# Sequence changes in a minibinder against a molybdopterin synthase sulfur carrier subunit

The target is the molybdopterin synthase sulfur carrier subunit from the TACK group.

Target sequence: MKITVVLAGAFREVAGEKELIEELPEGASLKDLISALASRYDDLFEDIAGRSGEVSRDVALIVNNAFVFKLDRKLKDGDRVIISDLIEVSLGGG

Starting binder sequence: PEELIEVLLEIVEENPGDPRQFVKAYIFLRKYFKDEESEEVKKIKKALEKVAEDEEFKELLKEFE

Predicted structure:
Amino acid sequence: MKITVVLAGAFREVAGEKELIEELPEGASLKDLISALASRYDDLFEDIAGRSGEVSRDVALIVNNAFVFKLDRKLKDGDRVIISDLIEVSLGGG
Amino acid sequence: PEELIEVLLEIVEENPGDPRQFVKAYIFLRKYFKDEESEEVKKIKKALEKVAEDEEFKELLKEFE
């Protein structure tokens, strides 16, 4: 199945893309998507996961037209997932 | 992220009974659109301000701060 991923904030910066398509096995969850993104682009994507399978409160994770708070949410082919950080500290280590 | 303004508006309009959606939308709006003055952002702020007085919303907001 194919998932459209829209990136903003720090996640867009580390991936170098504002939109991408991820291919996942059928029945994959948000957790599986995050692991794939971390492996493919940057381990910053691991920071989406909170301690007990919840979305970190420093992250906005939107599936279609609703914020999602748990990573065990299963995805469907053609789902649109928006990932952005909510951290207001923007000091670039530049 | 101007493209995300329309998504936030849809979230608050389509999920009026879910205060967690409004709390997250508020935090997102505060970070990315703090100085934005478009009609869509004004609608979102108006919806959030009405909910912000709600006791349930205030209790949930403490969990995210």

All structures and binding outcomes here are predictions based on modeled interfaces, not measurements.

## Variant 1: I11Y/Y32D

Introduced into the starting binder, which is the first baseline, I11Y/Y32D gives a predicted affinity that is severely compromised. In helix 1, Ile11 packs against target Ile62, Asn65, Ala66 and Phe67. In helix 2, Tyr32 rests on target Gly9, Ser84 and Asp85 and hydrogen-bonds to the latter two. The variant has no reliable pose, but tyrosine may crowd the first site, and aspartate may repel Asp85 at the second. Both changes are dropped.

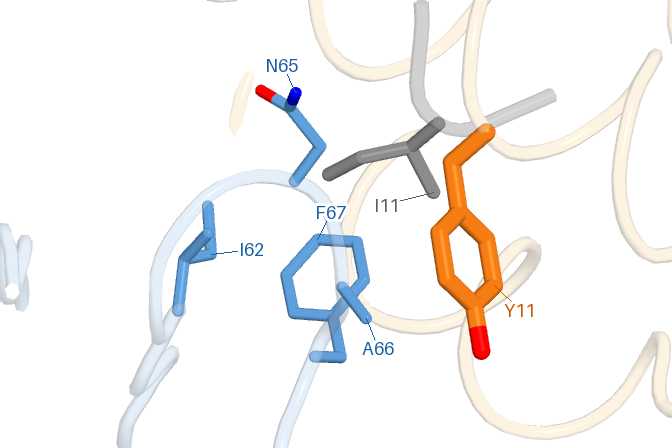
I11Y, laid onto the earlier pose, is shown near target Ile62, Asn65, Ala66 and Phe67, with the old side chain gray, the new one orange and target residues blue. Here and below, any dashes link polar atoms that lie close in one sampled model; the text goes by what most predictions agree on, which may be fewer bonds.

## Variant 2: L4Q/R30W/E63H

From what the model says, L4Q/R30W/E63H likely diminishes binding greatly. In the baseline, Leu4 of helix 1 packs on target Ile82, Arg30 of helix 2 forms a salt bridge with target Glu88, and the backbone of Glu63 in helix 4 hydrogen-bonds to target Arg57. No dependable complex emerges. Lost hydrophobic packing or lost charge pairing could be responsible, and the baseline stands.

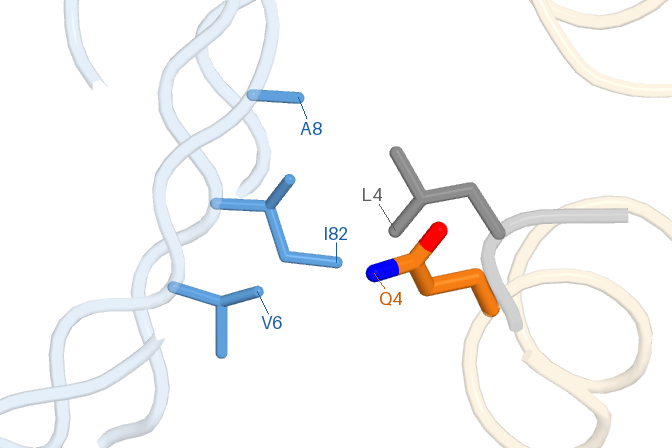
L4Q is shown with target Val6, Ala8 and Ile82.

## Variant 3: L8A/K31F

According to the prediction, L8A/K31F makes the binder worse at holding the target. Shortening Leu8 in helix 1 removes its contact with target Phe67. In helix 2, Phe31 still lies against target Leu86, Ile87 and Glu88, but lacks the lysine's salt bridge to Asp85 and hydrogen bond to the Ile87 backbone. Neighboring binder Tyr32 also loses its bonds to Asp85. New polar contacts from helix 1 apparently cannot compensate, and the pair is discarded.

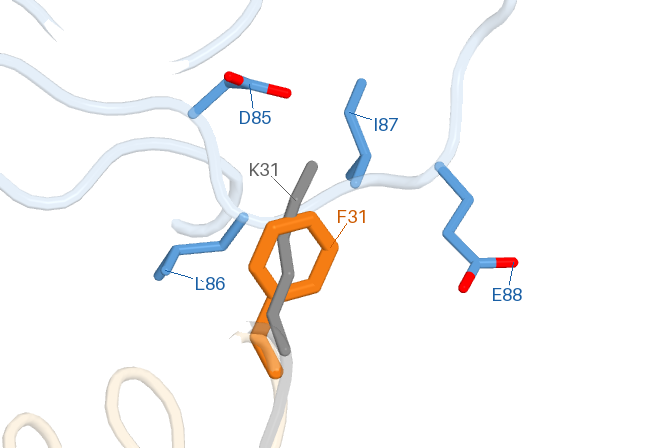
K31F is shown with target Asp85, Leu86, Ile87 and Glu88.

## Variant 4: V7T/F64Y/E65Q

Swapping in V7T/F64Y/E65Q is expected to yield a stronger binder. Val7 in helix 1 touches target Ile62 and Ile82, and the similarly shaped threonine retains Ile82. In helix 4, Tyr64 lies against target Arg57 as phenylalanine did, while the terminal Gln65 gives up a marginal contact with that arginine. These contacts do not explain the gain. All three changes enter the baseline.

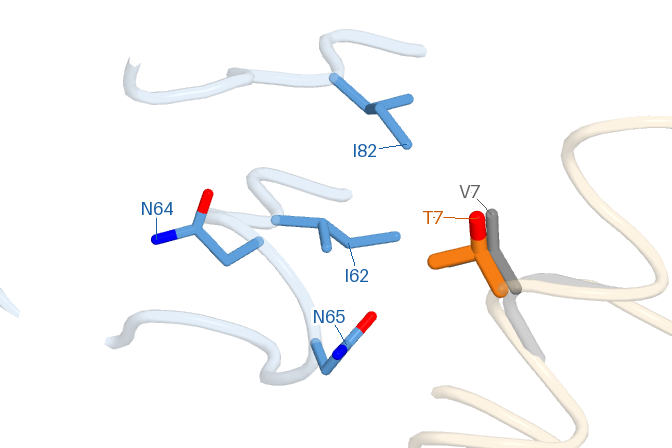
V7T is shown with target Ile62, Asn64, Asn65 and Ile82.

## Variant 5: E10N/N15F

With E10N/N15F introduced, the modeled affinity is improved. Asn10 in helix 1 stays against target Asn65 without the hydrogen bond that glutamate made. In the following loop, Phe15 trades a hydrogen bond to the Asn65 backbone for packing on target Ala66. Elsewhere, binder Thr7 reaches target Ile62, and binder Lys24 bonds to the backbone of target Ser56. The added packing may outweigh the lost bonds, although neither change can be credited alone. Both are carried forward.

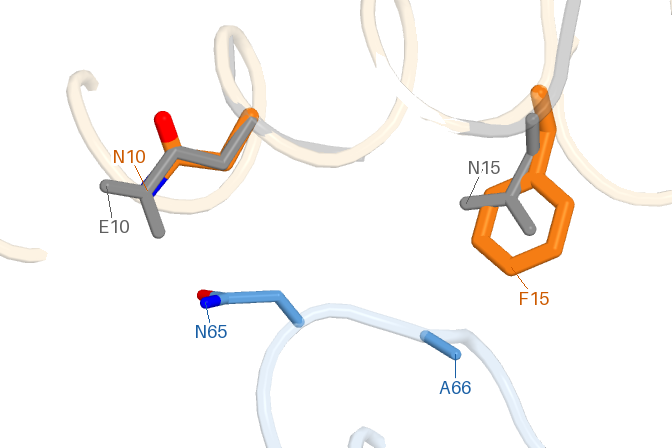
N15F and E10N are shown with target Asn65 and Ala66.

## Variant 6: E14Q/K45R

The model indicates that E14Q/K45R likely enhances binding. Glu14 in helix 1 has no persistent target contact, and glutamine only grazes target Asn65. Position 45 in helix 3 makes no lasting contact as either lysine or arginine. The contacts offer little explanation, but this variant becomes the baseline.

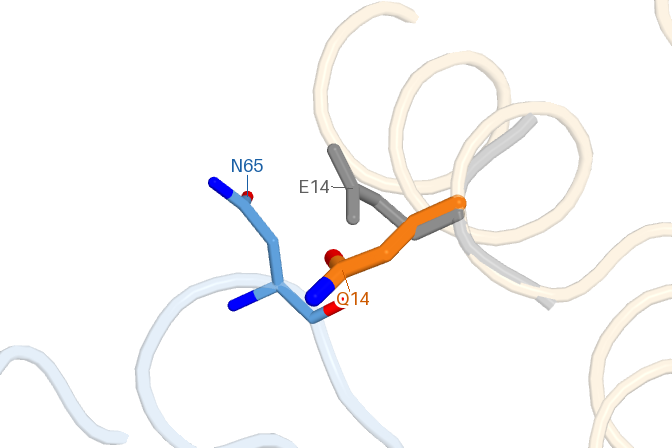
E14Q is shown with target Asn65.

## Variant 7: Q21L/Y64Q

According to the prediction, Q21L/Y64Q makes the binder much worse at holding the target. Gln21 in helix 2 both packs on target Phe67 and hydrogen-bonds to its backbone. Leucine touches Phe67 and Phe69, but its side chain cannot form that bond. Gln64 keeps a hydrogen bond to the backbone of target Arg57 while losing the tyrosine's packing, and binder Thr7 leaves target Ile62 and Ile82. Any of these losses may contribute, and the baseline is retained.

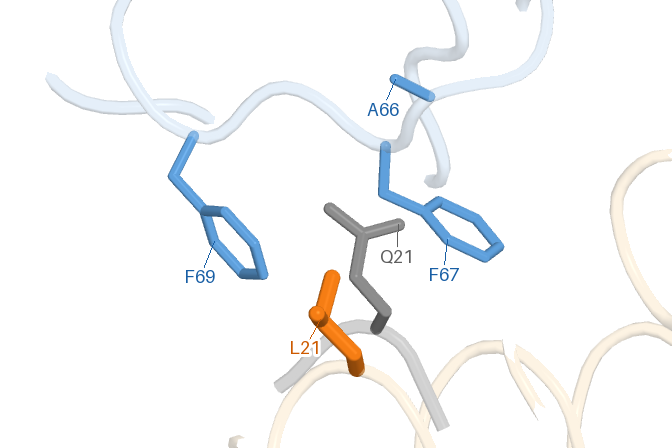
Q21L is shown with target Ala66, Phe67 and Phe69.

## Variant 8: L4Y/Q21M

Swapping in L4Y/Q21M is predicted to leave a far weaker binder. No trustworthy pose is found, so the explanation rests on the old contacts. Tyrosine may fit poorly where Leu4 meets target Ile82, and methionine, like leucine, cannot replace the hydrogen bond from Gln21 to the target's Phe67 backbone. Neither change is kept.

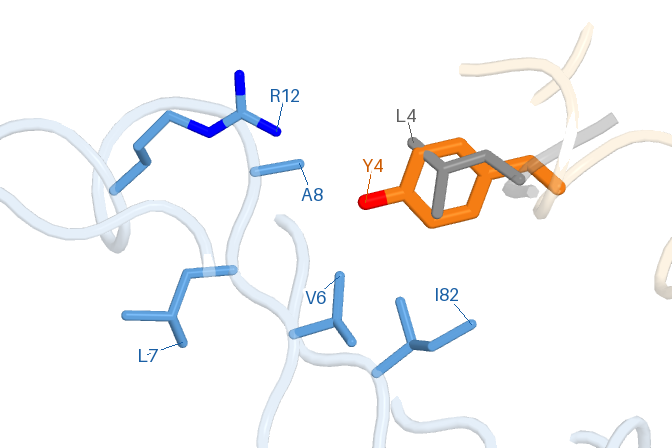
L4Y is shown with target Val6, Leu7, Ala8, Arg12 and Ile82.

## Variant 9: T7S/R20L/I27D

Introduced together, T7S/R20L/I27D gives a computed affinity that is badly compromised. Thr7 packs on target Ile62 and Ile82, while Arg20 and Ile27 in helix 2 lie against target Phe69 and Leu86, respectively. The variant cannot be placed with confidence. Serine offers less surface than threonine, leucine lacks arginine's reach, and aspartate would put a charge against a hydrophobic side chain, so each is a plausible cause. The baseline stays.

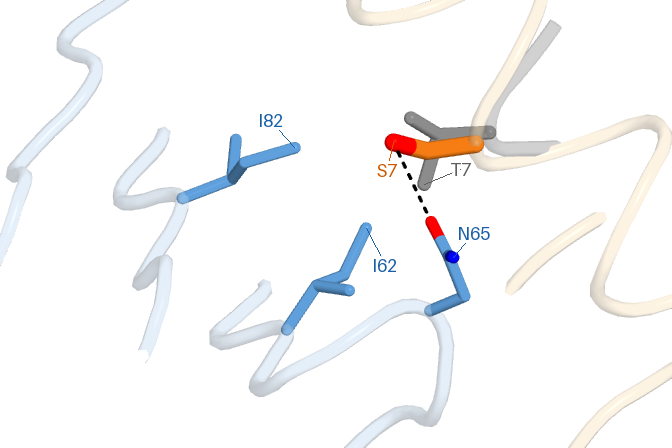
T7S is shown with target Ile62, Asn65 and Ile82.

## Variant 10: F28M/R30P/E63F

From what the model says, F28M/R30P/E63F likely diminishes binding sharply. In helix 2, Met28 preserves the phenylalanine's contacts with target Ala60 and Leu86 but exchanges Ser84 for Phe67. Pro30 abolishes the salt bridge to target Glu88 and, lacking a backbone amide hydrogen, may distort the helix. Phe63 engages target Arg57 more fully than glutamate did, yet binder Tyr64 loses its hydrogen bond there. The set is rejected.

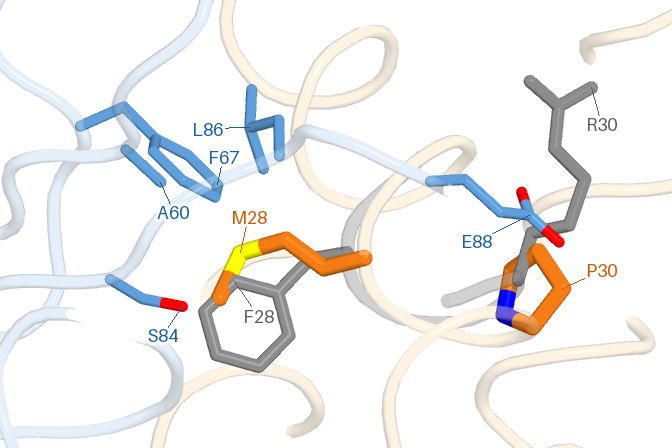
F28M and R30P are shown with target Ala60, Phe67, Ser84, Leu86 and Glu88.

## Variant 11: I11F/E63D

In the prediction, I11F/E63D makes the binder far worse at holding the target. Phe11 contacts target Phe67 and Phe69, abandoning the isoleucine's contacts with Ile62, Asn65 and Ala66. Binder Thr7, Asn10 and Phe15 also lose packing. Asp63 merely brushes target Arg57, as glutamate did. This suggests that a ring at position 11 displaces helix 1, which would also fit the earlier tyrosine result. The baseline is unchanged.

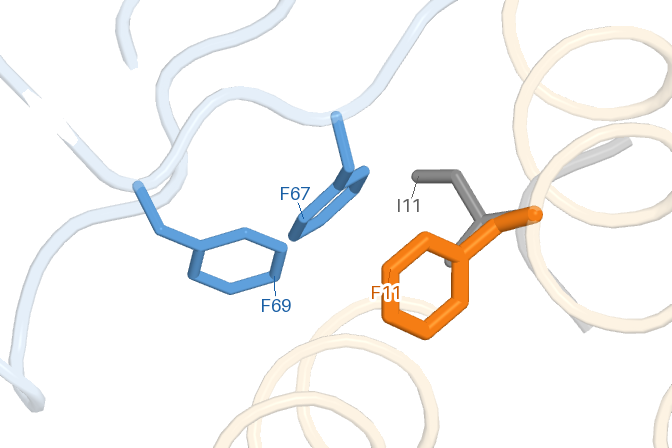
I11F is shown with target Phe67 and Phe69, with the old binder laid onto the new pose.

## Variant 12: L29F/Y32F/K43E

Swapping in L29F/Y32F/K43E is expected to leave about as good a binder as before. Positions 29 in helix 2 and 43 in helix 3 have no stable target contact before or after. Phe32 loses the tyrosine's hydrogen bonds to target Ser84 and Asp85, but still covers Gly9 and Ser84 and adds Ala8. The ring may therefore matter more than its hydroxyl, although contacts also shift elsewhere. The changes are not adopted.

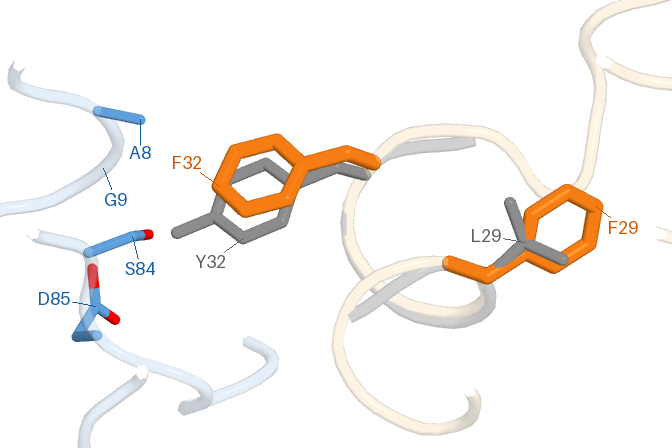
Y32F and L29F are shown with target Ala8, Gly9, Ser84 and Asp85.

## Variant 13: E3Q/F15I/Q21Y

Once E3Q/F15I/Q21Y is introduced, the predicted affinity is heavily compromised. In the baseline, Glu3 of helix 1 pairs with target Arg80, Phe15 covers target Ala66, and Gln21 bonds to the target's Phe67 backbone. The variant yields no credible pose. Removing the charge or the ring could contribute, as could replacing Gln21, a feature shared with earlier unfavorable variants. The baseline holds.

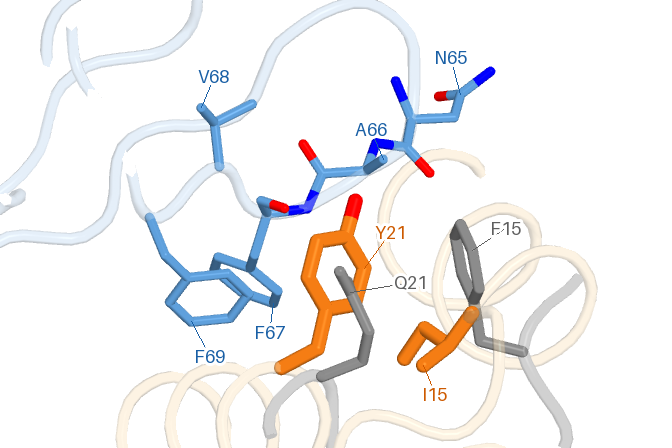
Q21Y and F15I, laid onto the earlier pose, are shown with target Asn65, Ala66, Phe67, Val68 and Phe69.

## Variant 14: E6N

Going by the model, E6N likely has little or no effect on binding. Position 6 lies in helix 1, but neither glutamate nor asparagine contacts the target consistently, which probably explains why its charge is dispensable. Glu6 remains in the baseline.

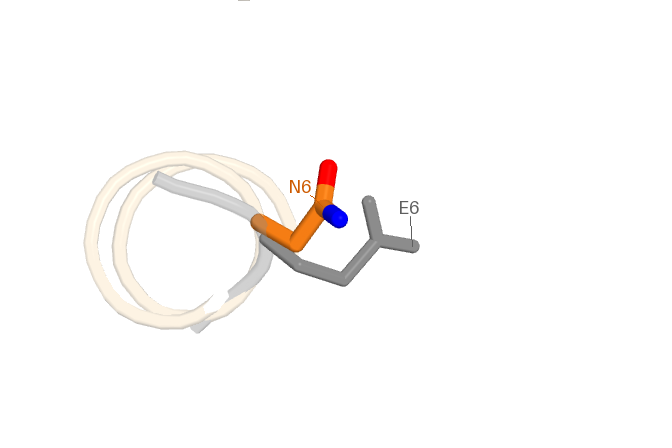
E6N is shown with no target residue close enough to draw.

## Variant 15: N10F/R20F/Y32E

According to the prediction, N10F/R20F/Y32E makes the binder much worse at holding the target. Phenylalanines replace Asn10, which rests on target Asn65, and Arg20, which rests on target Phe69. No convincing pose results. The new rings may fit poorly, and Glu32, like aspartate earlier, would remove aromatic packing and bring negative charge toward target Asp85. None is carried forward.

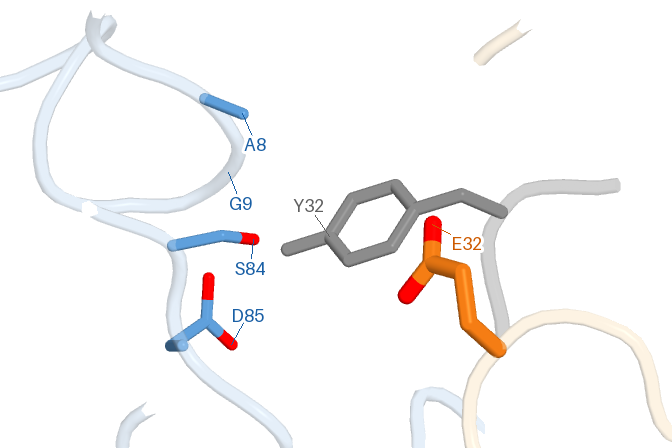
Y32E is shown with target Ala8, Gly9, Ser84 and Asp85.

## Variant 16: P1S

Swapping in P1S is predicted to give a stronger binder. Neither proline nor serine at the binder's amino terminus makes a sustained target contact. The gain belongs to this single change, but the contacts do not account for it. Ser1 joins the baseline.

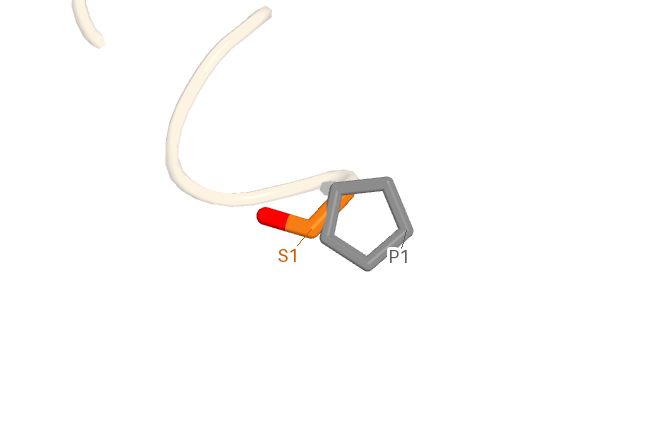
P1S is shown with no target residue near enough to draw.

## The resulting design

Variant 16 is the best overall, combining P1S, V7T, E10N, E14Q, N15F, K45R, F64Y and E65Q. It is predicted to bind far better than the starting design, with a confidently modeled interface.

Final binder sequence: SEELIETLLNIVEQFPGDPRQFVKAYIFLRKYFKDEESEEVKKIRKALEKVAEDEEFKELLKEYQ

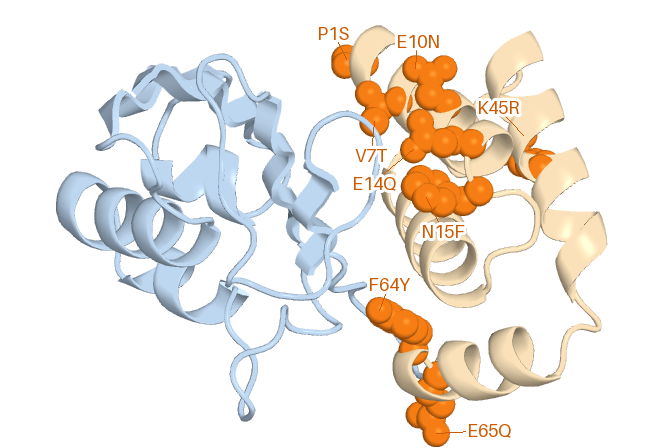
The whole final complex is shown with the target pale blue, the binder pale orange and the side chains that differ from the start as orange spheres.

## What the target wants from a binder

The predictions favor compact side chains along helix 1: Leu4 and Thr7 against target Ile82, Leu8 against Phe67, and Ile11 among Ile62, Asn65, Ala66 and Phe67. Beside these, the favored design places Asn10 on target Asn65 and the ring of Phe15 on Ala66, and pairs Glu3 with target Arg80.

In helix 2, the predictions favor Gln21 and Lys24 hydrogen-bonding to the target backbone, Arg20 lying on target Phe69, and hydrophobic Ile27 and Phe28 against target Leu86. Positive charges at binder positions 30 and 31 complement target Glu88 and Asp85. Position 32 appears to need an aromatic ring, either tyrosine or phenylalanine. In helix 4, an aromatic residue at position 64 packs on target Arg57.

The predictions disfavor rings at binder positions 4 and 11, acidic residues at 27 and 32, proline within helix 2, and loss of Gln21 or the helix 2 salt bridges. Each of these was tested alongside other changes, so the individual preferences remain inferences.